# Fitting a nanobody to a bacterial RNA-binding protein

The target, a bacterial RNA-binding protein, presents hydrophobic side chains interspersed with charges, amides and exposed backbone. A binder has to cover the greasy parts while finding partners for the polar groups it removes from water.

Target sequence: MENKVTFKINGEHIELLALLKALGIAQTGGHAKMIVDSEEVTRNGITEHRRRAKCIKGDLICVGDQKIQLK

Starting nanobody: QVQLQESGGGLVQAGGSLRLTCALSERNYRTDGLGWFRQPPGKEREFVASLDWRYGEIHYTDSVKGRFTISRDNAENTLYLQMNSLKTEDTAVYYCAALAVSPYTGRPLRTYWGQGTQVTVSS

In silico complex, binder last:
Amino acid sequence: MENKVTFKINGEHIELLALLKALGIAQTGGHAKMIVDSEEVTRNGITEHRRRAKCIKGDLICVGDQKIQLK
Amino acid sequence: QVQLQESGGGLVQAGGSLRLTCALSERNYRTDGLGWFRQPPGKEREFVASLDWRYGEIHYTDSVKGRFTISRDNAENTLYLQMNSLKTEDTAVYYCAALAVSPYTGRPLRTYWGQGTQVTVSS
């Protein structure tokens, strides 16, 4: 089974750190920074190094084995 | 290994309430993020609510704010979702999920899913 979920954003974007916290993947901003800095996150198939990347509707975010489709 | 079992689903009329329960089997490692997801008929599994176990931060998807309450008891083995003012659009299979993290680095290792519990809201 594919480990994929959708997440509805409110507005034009969600910052990557905020997304990780909202999903419970990261507990704090520091934890979220560590996950991003460890190259655990891809955005549309490309490793995302920017902690405050503005993720938009249509983006596919992968963290560990979790896929997150932004809508 | 973390094992999750949902219960409390059923058939309820619109405006009614249900309380979902997720039993977590305890293992000797951290599960820092806990949440509820749902899969409506013919749709993808979607985020509903999350609870940061350590700091108590809670997030809800906008469509359930004010109607649903996520909580965890002090014994730390049970996650709840209190669903009030239910609408037909809340009809879905509801899943609980837990993120296991490395006890050494804090890096995400695996998302564990329950088997799901059906919630059907009739008009």

All structures and binding changes here are computed predictions, not laboratory measurements. Numbering runs sequentially along each chain rather than by an antibody scheme, and residues belong to the binder unless marked as the target's.

In the starting model, framework residues Arg45 and Phe47 pair their backbones with target Thr6. CDR1 and CDR2 gather around target Gln27, while CDR3 reaches target Ile25, Ile35 and Glu40.

## D32G and Y55W

These replacements are predicted to neither help nor hurt binding, and are not kept. Asp32 in CDR1 rests against target Gln27, which glycine only grazes, although neighbouring Gly33 gains a backbone hydrogen bond to target Gly24. In CDR2, Trp55 covers target Gln27 and Thr28 as tyrosine does, so the larger ring seems to add little.

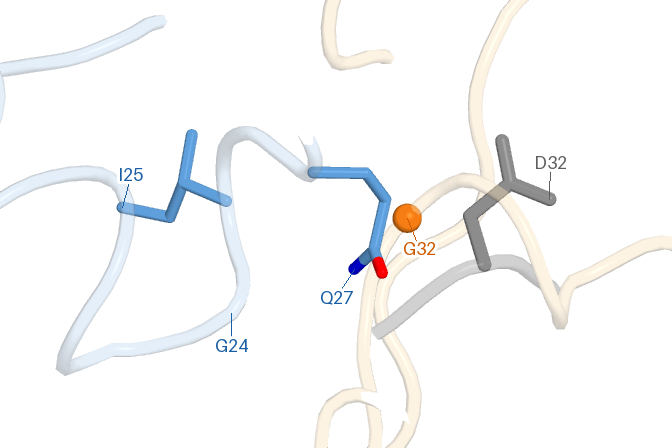
D32G, with the old side chain in gray, the new residue in orange and target Gly24, Ile25 and Gln27 in blue. In every panel, a dashed line is a polar contact in that particular model; a bond that most other predictions lack is treated as absent in the text.

## D52N and H59L

This CDR2 pair is flagged for a predicted loss of affinity against the starting design. Asp52 normally hydrogen-bonds to target Gln27, and His59 lies against target Ala22. The replacements remove a charge and a polar ring, but the variant cannot be placed reliably on the target, so the cause stays open.

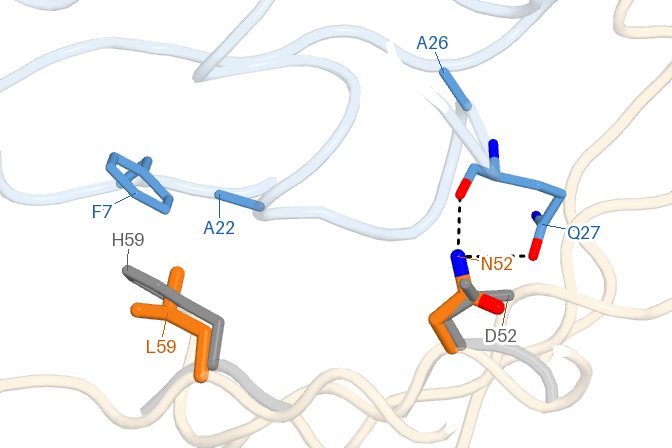
H59L and D52N with target Phe7, Ala22, Ala26 and Gln27.

## R54A and G106L

The prediction classes this variant as affinity-neutral, and the starting design stays. Position 54 in CDR2 only brushes target Gln27, whether arginine or alanine. Position 106 in CDR3 hydrogen-bonds to target His31 through its backbone, which probably explains why leucine can stand in for glycine.

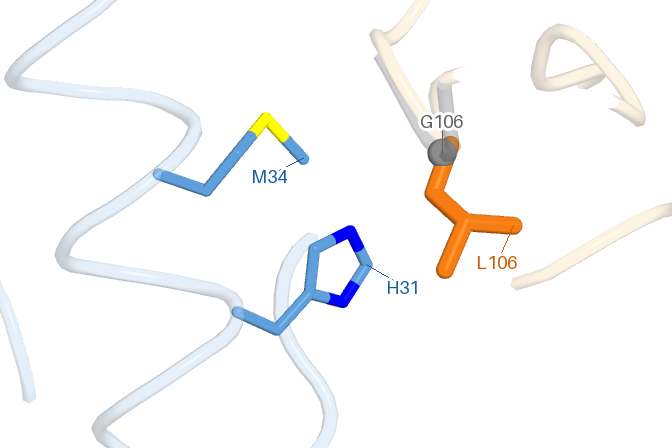
G106L beside target His31 and Met34.

## G33Y and H59Y

This variant is predicted to bind worse than the starting design. Where Gly33 hardly meets target Gly24, tyrosine leans on it and hydrogen-bonds to target Gln27. Tyr59 adds target Lys21 to the contact with target Ala22. However, CDR3 loses its contacts with target Met34 and Ile35 and its hydrogen bond to target Asp65, suggesting that the added bulk disturbs the fit elsewhere.

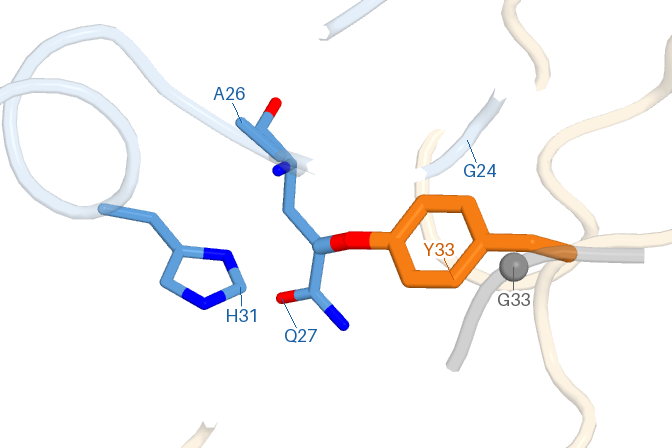
G33Y among target Gly24, Ala26, Gln27 and His31.

## H59M and R107Y

Modelled engagement of the target falls far below that of the starting design. The replacements remove the ring beside target Ala22 and the CDR3 salt bridge from Arg107 to target Glu40. No trustworthy arrangement of the complex emerges, and this variant cannot apportion the loss between the two.

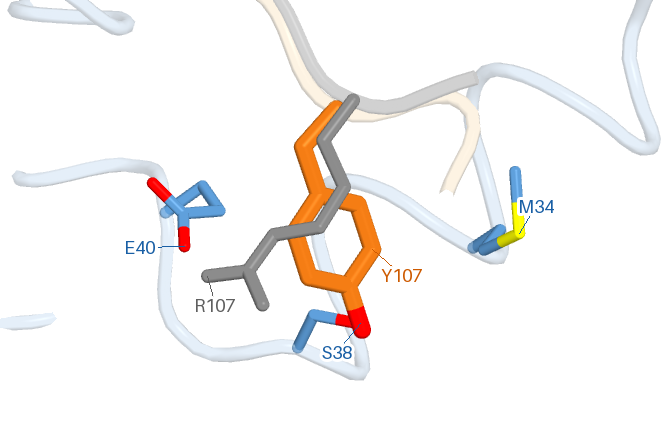
R107Y with target Met34, Ser38 and Glu40.

## P108I and T111D

These CDR3 replacements hurt predicted binding severely. In the starting design, Pro108 sits against target Ile35 and Val63, while Thr111 hydrogen-bonds to target Asp65 and Gln66. The variant's placement is uncertain, but losing proline may loosen the loop, and a new carboxylate near target Asp65 may be repelled.

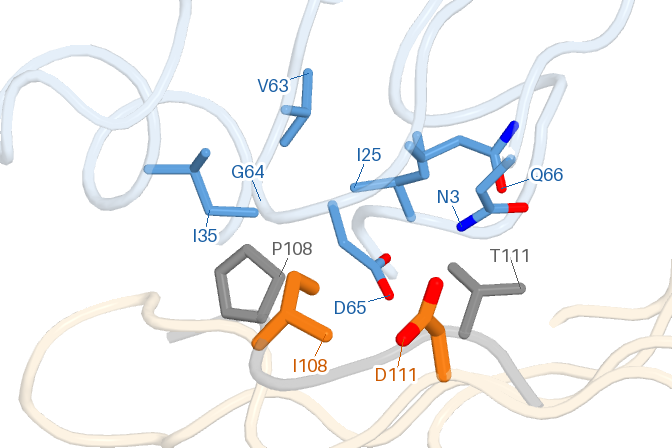
P108I and T111D, laid onto the earlier design's pose, with target residues including Ile35, Val63, Asp65 and Gln66.

## Y55W and P108I

A loss of affinity is predicted here, leaving the starting design as the best design so far. Trp55 retains the contacts with target Gln27 and Thr28. Ile108 meets target Ile25 instead of target Ile35 and Val63, and Thr111 loses its backbone bond to target Asp65. Since Y55W is tolerated alongside D32G, the loss of proline is the likelier cause.

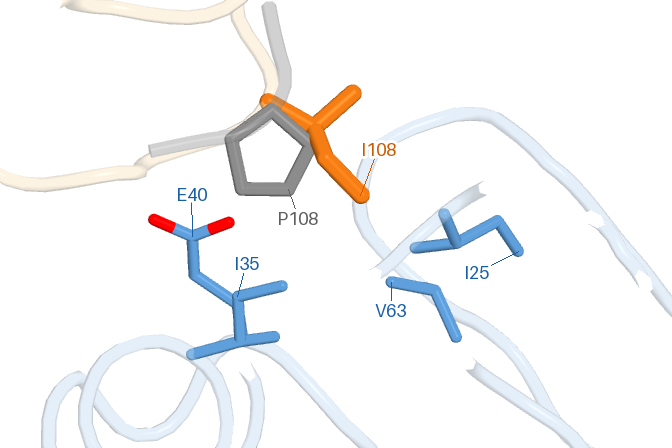
P108I with target Ile25, Ile35, Glu40 and Val63.

## D32H and L99W

This variant is computed to be affinity-enhancing and becomes the best design so far. Leu99 in CDR3 contacts target Ile25, whereas the broader tryptophan also spreads over target Leu23 and Gly24. His32 stays against target Gln27 and adds a hydrogen bond to it. Better hydrophobic coverage, the polar contact or both may be responsible, and both replacements carry forward.

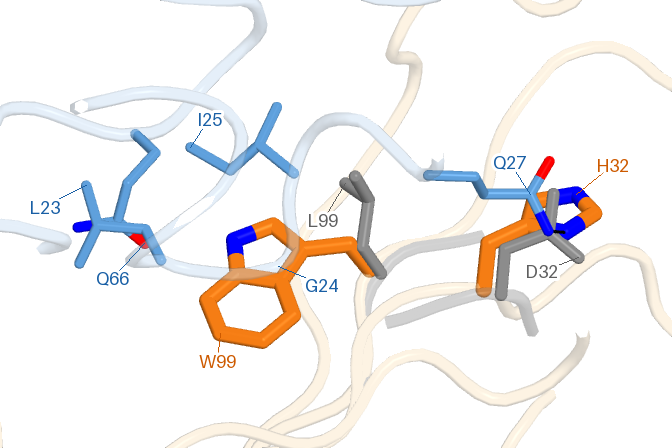
L99W and D32H with target Leu23, Gly24, Ile25, Gln27 and Gln66.

## G33T and Y55F

The variant is expected to bind far worse than the best design so far. In that design Gly33 shares a backbone hydrogen bond with target Gly24, which threonine reduces to simple contact. Phe55, lacking the hydroxyl, keeps target Gln27 but loses target Thr28. His32 also parts from target Gln27, so a branched side chain at 33 may push CDR1 away.

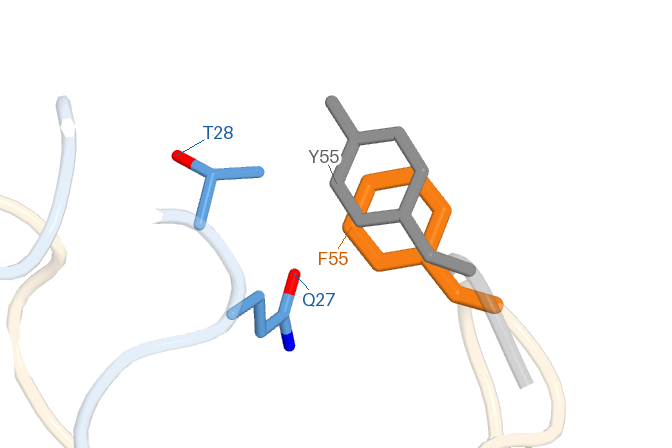
Y55F beside target Gln27 and Thr28.

## G33V and V101T

Predicted engagement wanes sharply, and the pair is dropped. Val33, like threonine, touches target Gly24 without the backbone hydrogen bond. Thr101 in CDR3 gives up only valine's faint contact with target His31. The recurring pattern suggests that this close approach of backbones leaves little room for a side chain at 33.

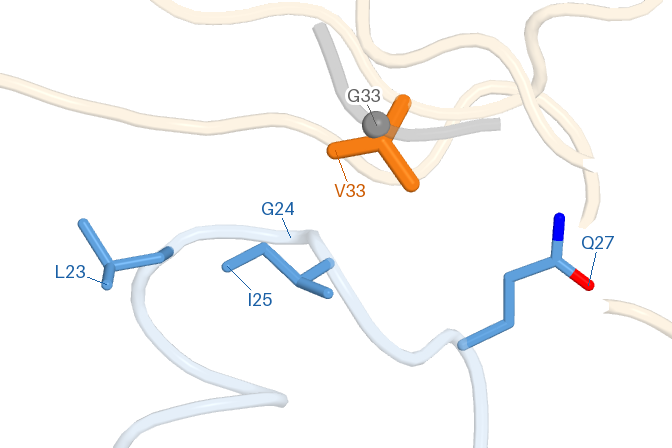
G33V with target Leu23, Gly24, Ile25 and Gln27.

## E57L and P108A

Together these replacements hurt modelled binding and are not kept. Leu57 in CDR2 cannot form glutamate's salt bridge to target Lys21. The smaller Ala108 loses proline's contacts with target Ile35 and Val63 and only skims target Glu40. Hydrogen bonds from His32 to target Gln27 and from Gly106 to target His31 also disappear.

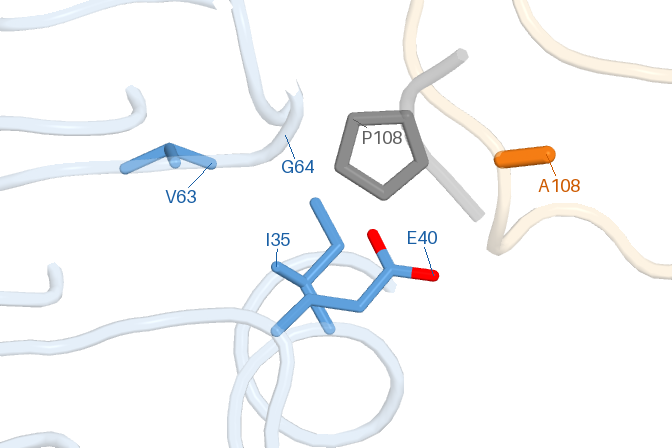
P108A with target Ile35, Glu40, Val63 and Gly64.

## H32Y and E57L

This pair registers little change in predicted affinity, so the best design so far stands. Tyr32 loses histidine's hydrogen bond to target Gln27, and Leu57 again gives up the salt bridge to target Lys21. Neither interaction appears essential, which points toward P108A in the preceding loss and hints that Trp99 matters more than His32.

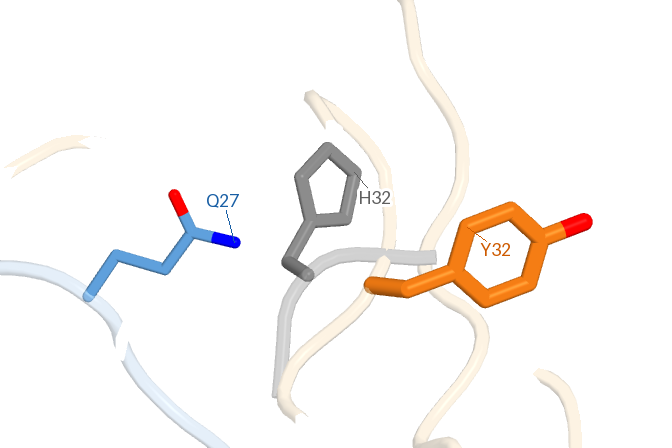
H32Y beside target Gln27.

## E57Q and R107K

The prediction classes this variant as affinity-enhancing, and both replacements join the best design so far. Gln57 exchanges the salt bridge to target Lys21 for light contact with it and target Gln27. Lys107 lies along target Met34, Ser38 and Glu40, where arginine forms a salt bridge to the glutamate. The contacts do not clearly explain the gain.

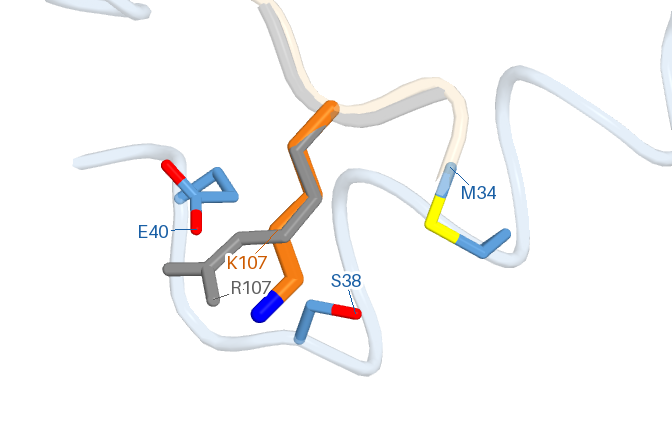
R107K with target Met34, Ser38 and Glu40.

## D52G and W53E

This CDR2 variant is predicted to bind better and becomes the best design so far. Gly52 gives up aspartate's contact with target Gln27, while Glu53 just reaches that residue, replacing a tryptophan with no stable contact. Meanwhile, the backbones of His32 and Arg54 gain hydrogen bonds to target Gln27. The benefit may be indirect, with extra room or flexibility letting the loops settle around the glutamine.

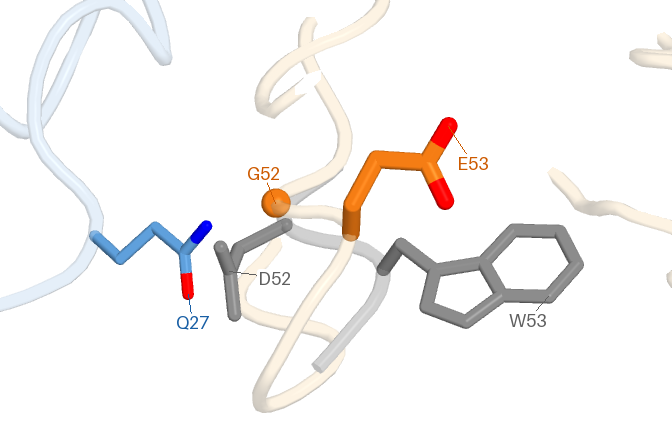
D52G and W53E near target Gln27.

## S50G and Q57Y

Computed engagement weakens, and neither replacement is kept. Glycine removes the Ser50 hydroxyl that bonds to the backbone of target Ala22, and the contact with target Leu23 fades. Tyr57 rests against target Lys21 instead of bonding to the backbone of target Gln27, as Gln57 now does. Either lost hydrogen bond could account for the decline.

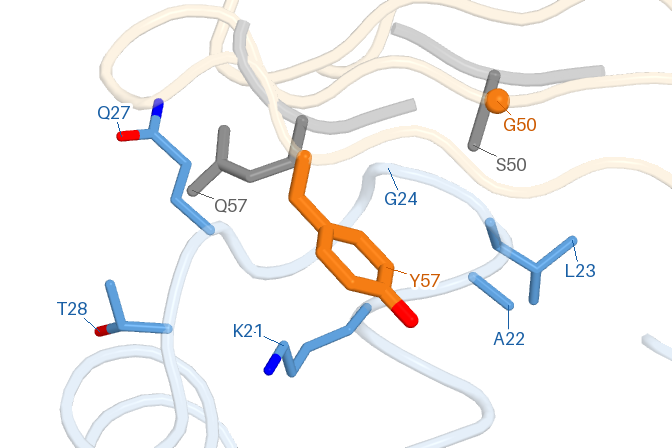
S50G and Q57Y with target residues including Lys21, Ala22, Leu23 and Gln27.

## H32P and K107Y

These replacements neither help nor hurt predicted binding and are not adopted. Pro32 preserves the backbone bond to target Gln27 and adds contact with target Ile25 and Ala26. Tyr107 trades lysine's current salt bridge to target Glu40 for packing along target Met34, Ser38 and Glu40. This tolerance casts suspicion on H59M in the earlier pairing with R107Y, although the surrounding sequence differs.

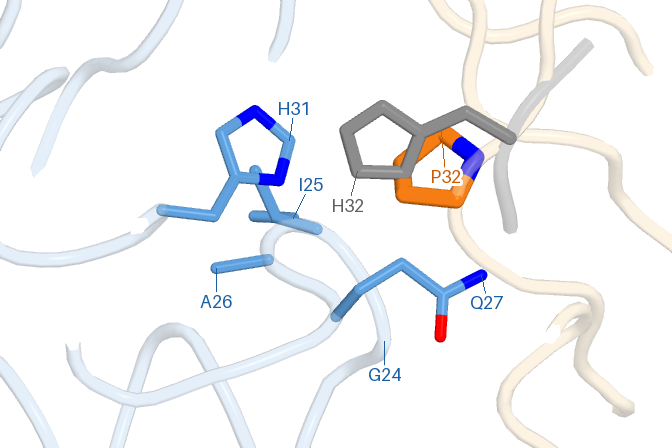
H32P with target Gly24, Ile25, Ala26, Gln27 and His31.

## The resulting design and what the target wants

The best design overall carries D32H, D52G, W53E, E57Q, L99W and R107K. It is predicted to bind far better than the starting nanobody, and its interface is modelled with confidence.

Final sequence: QVQLQESGGGLVQAGGSLRLTCALSERNYRTHGLGWFRQPPGKEREFVASLGERYGQIHYTDSVKGRFTISRDNAENTLYLQMNSLKTEDTAVYYCAAWAVSPYTGKPLRTYWGQGTQVTVSS

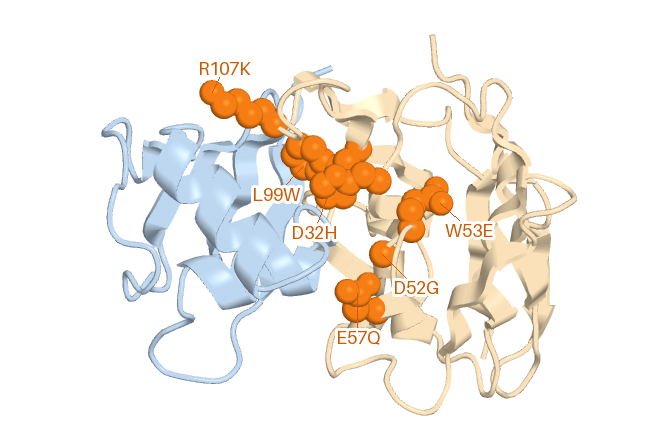
The final complex, with the target in pale blue, the binder in pale orange and side chains that differ from the start as orange spheres.

The predictions favor an interface resting on the framework, with Arg45 and Phe47 paired to target Thr6, and Phe37, Phe47 and Trp113 covering target Val5, Phe7 and Leu23. No variant tests these positions. In CDR3, they favor a broad aromatic at 99 over target Ile25, proline at 108 against target Ile35, and a neutral hydrogen-bonding residue at 111 near target Asp65.

Around target Gln27, they favor backbone hydrogen bonds from positions 32 and 54, seen with Gly52 and Glu53, while Ser50 and Gln57 supply neutral polar partners for the target's backbone. Positions 32 and 107 accept varied side chains, and the salt bridges from 57 and 107 appear dispensable.

Because every variant pairs replacements, single-position preferences remain inferences. Still, every variant that adds a side chain at Gly33, replaces Pro108 or replaces His59 is predicted to bind worse, making those the clearest changes to avoid.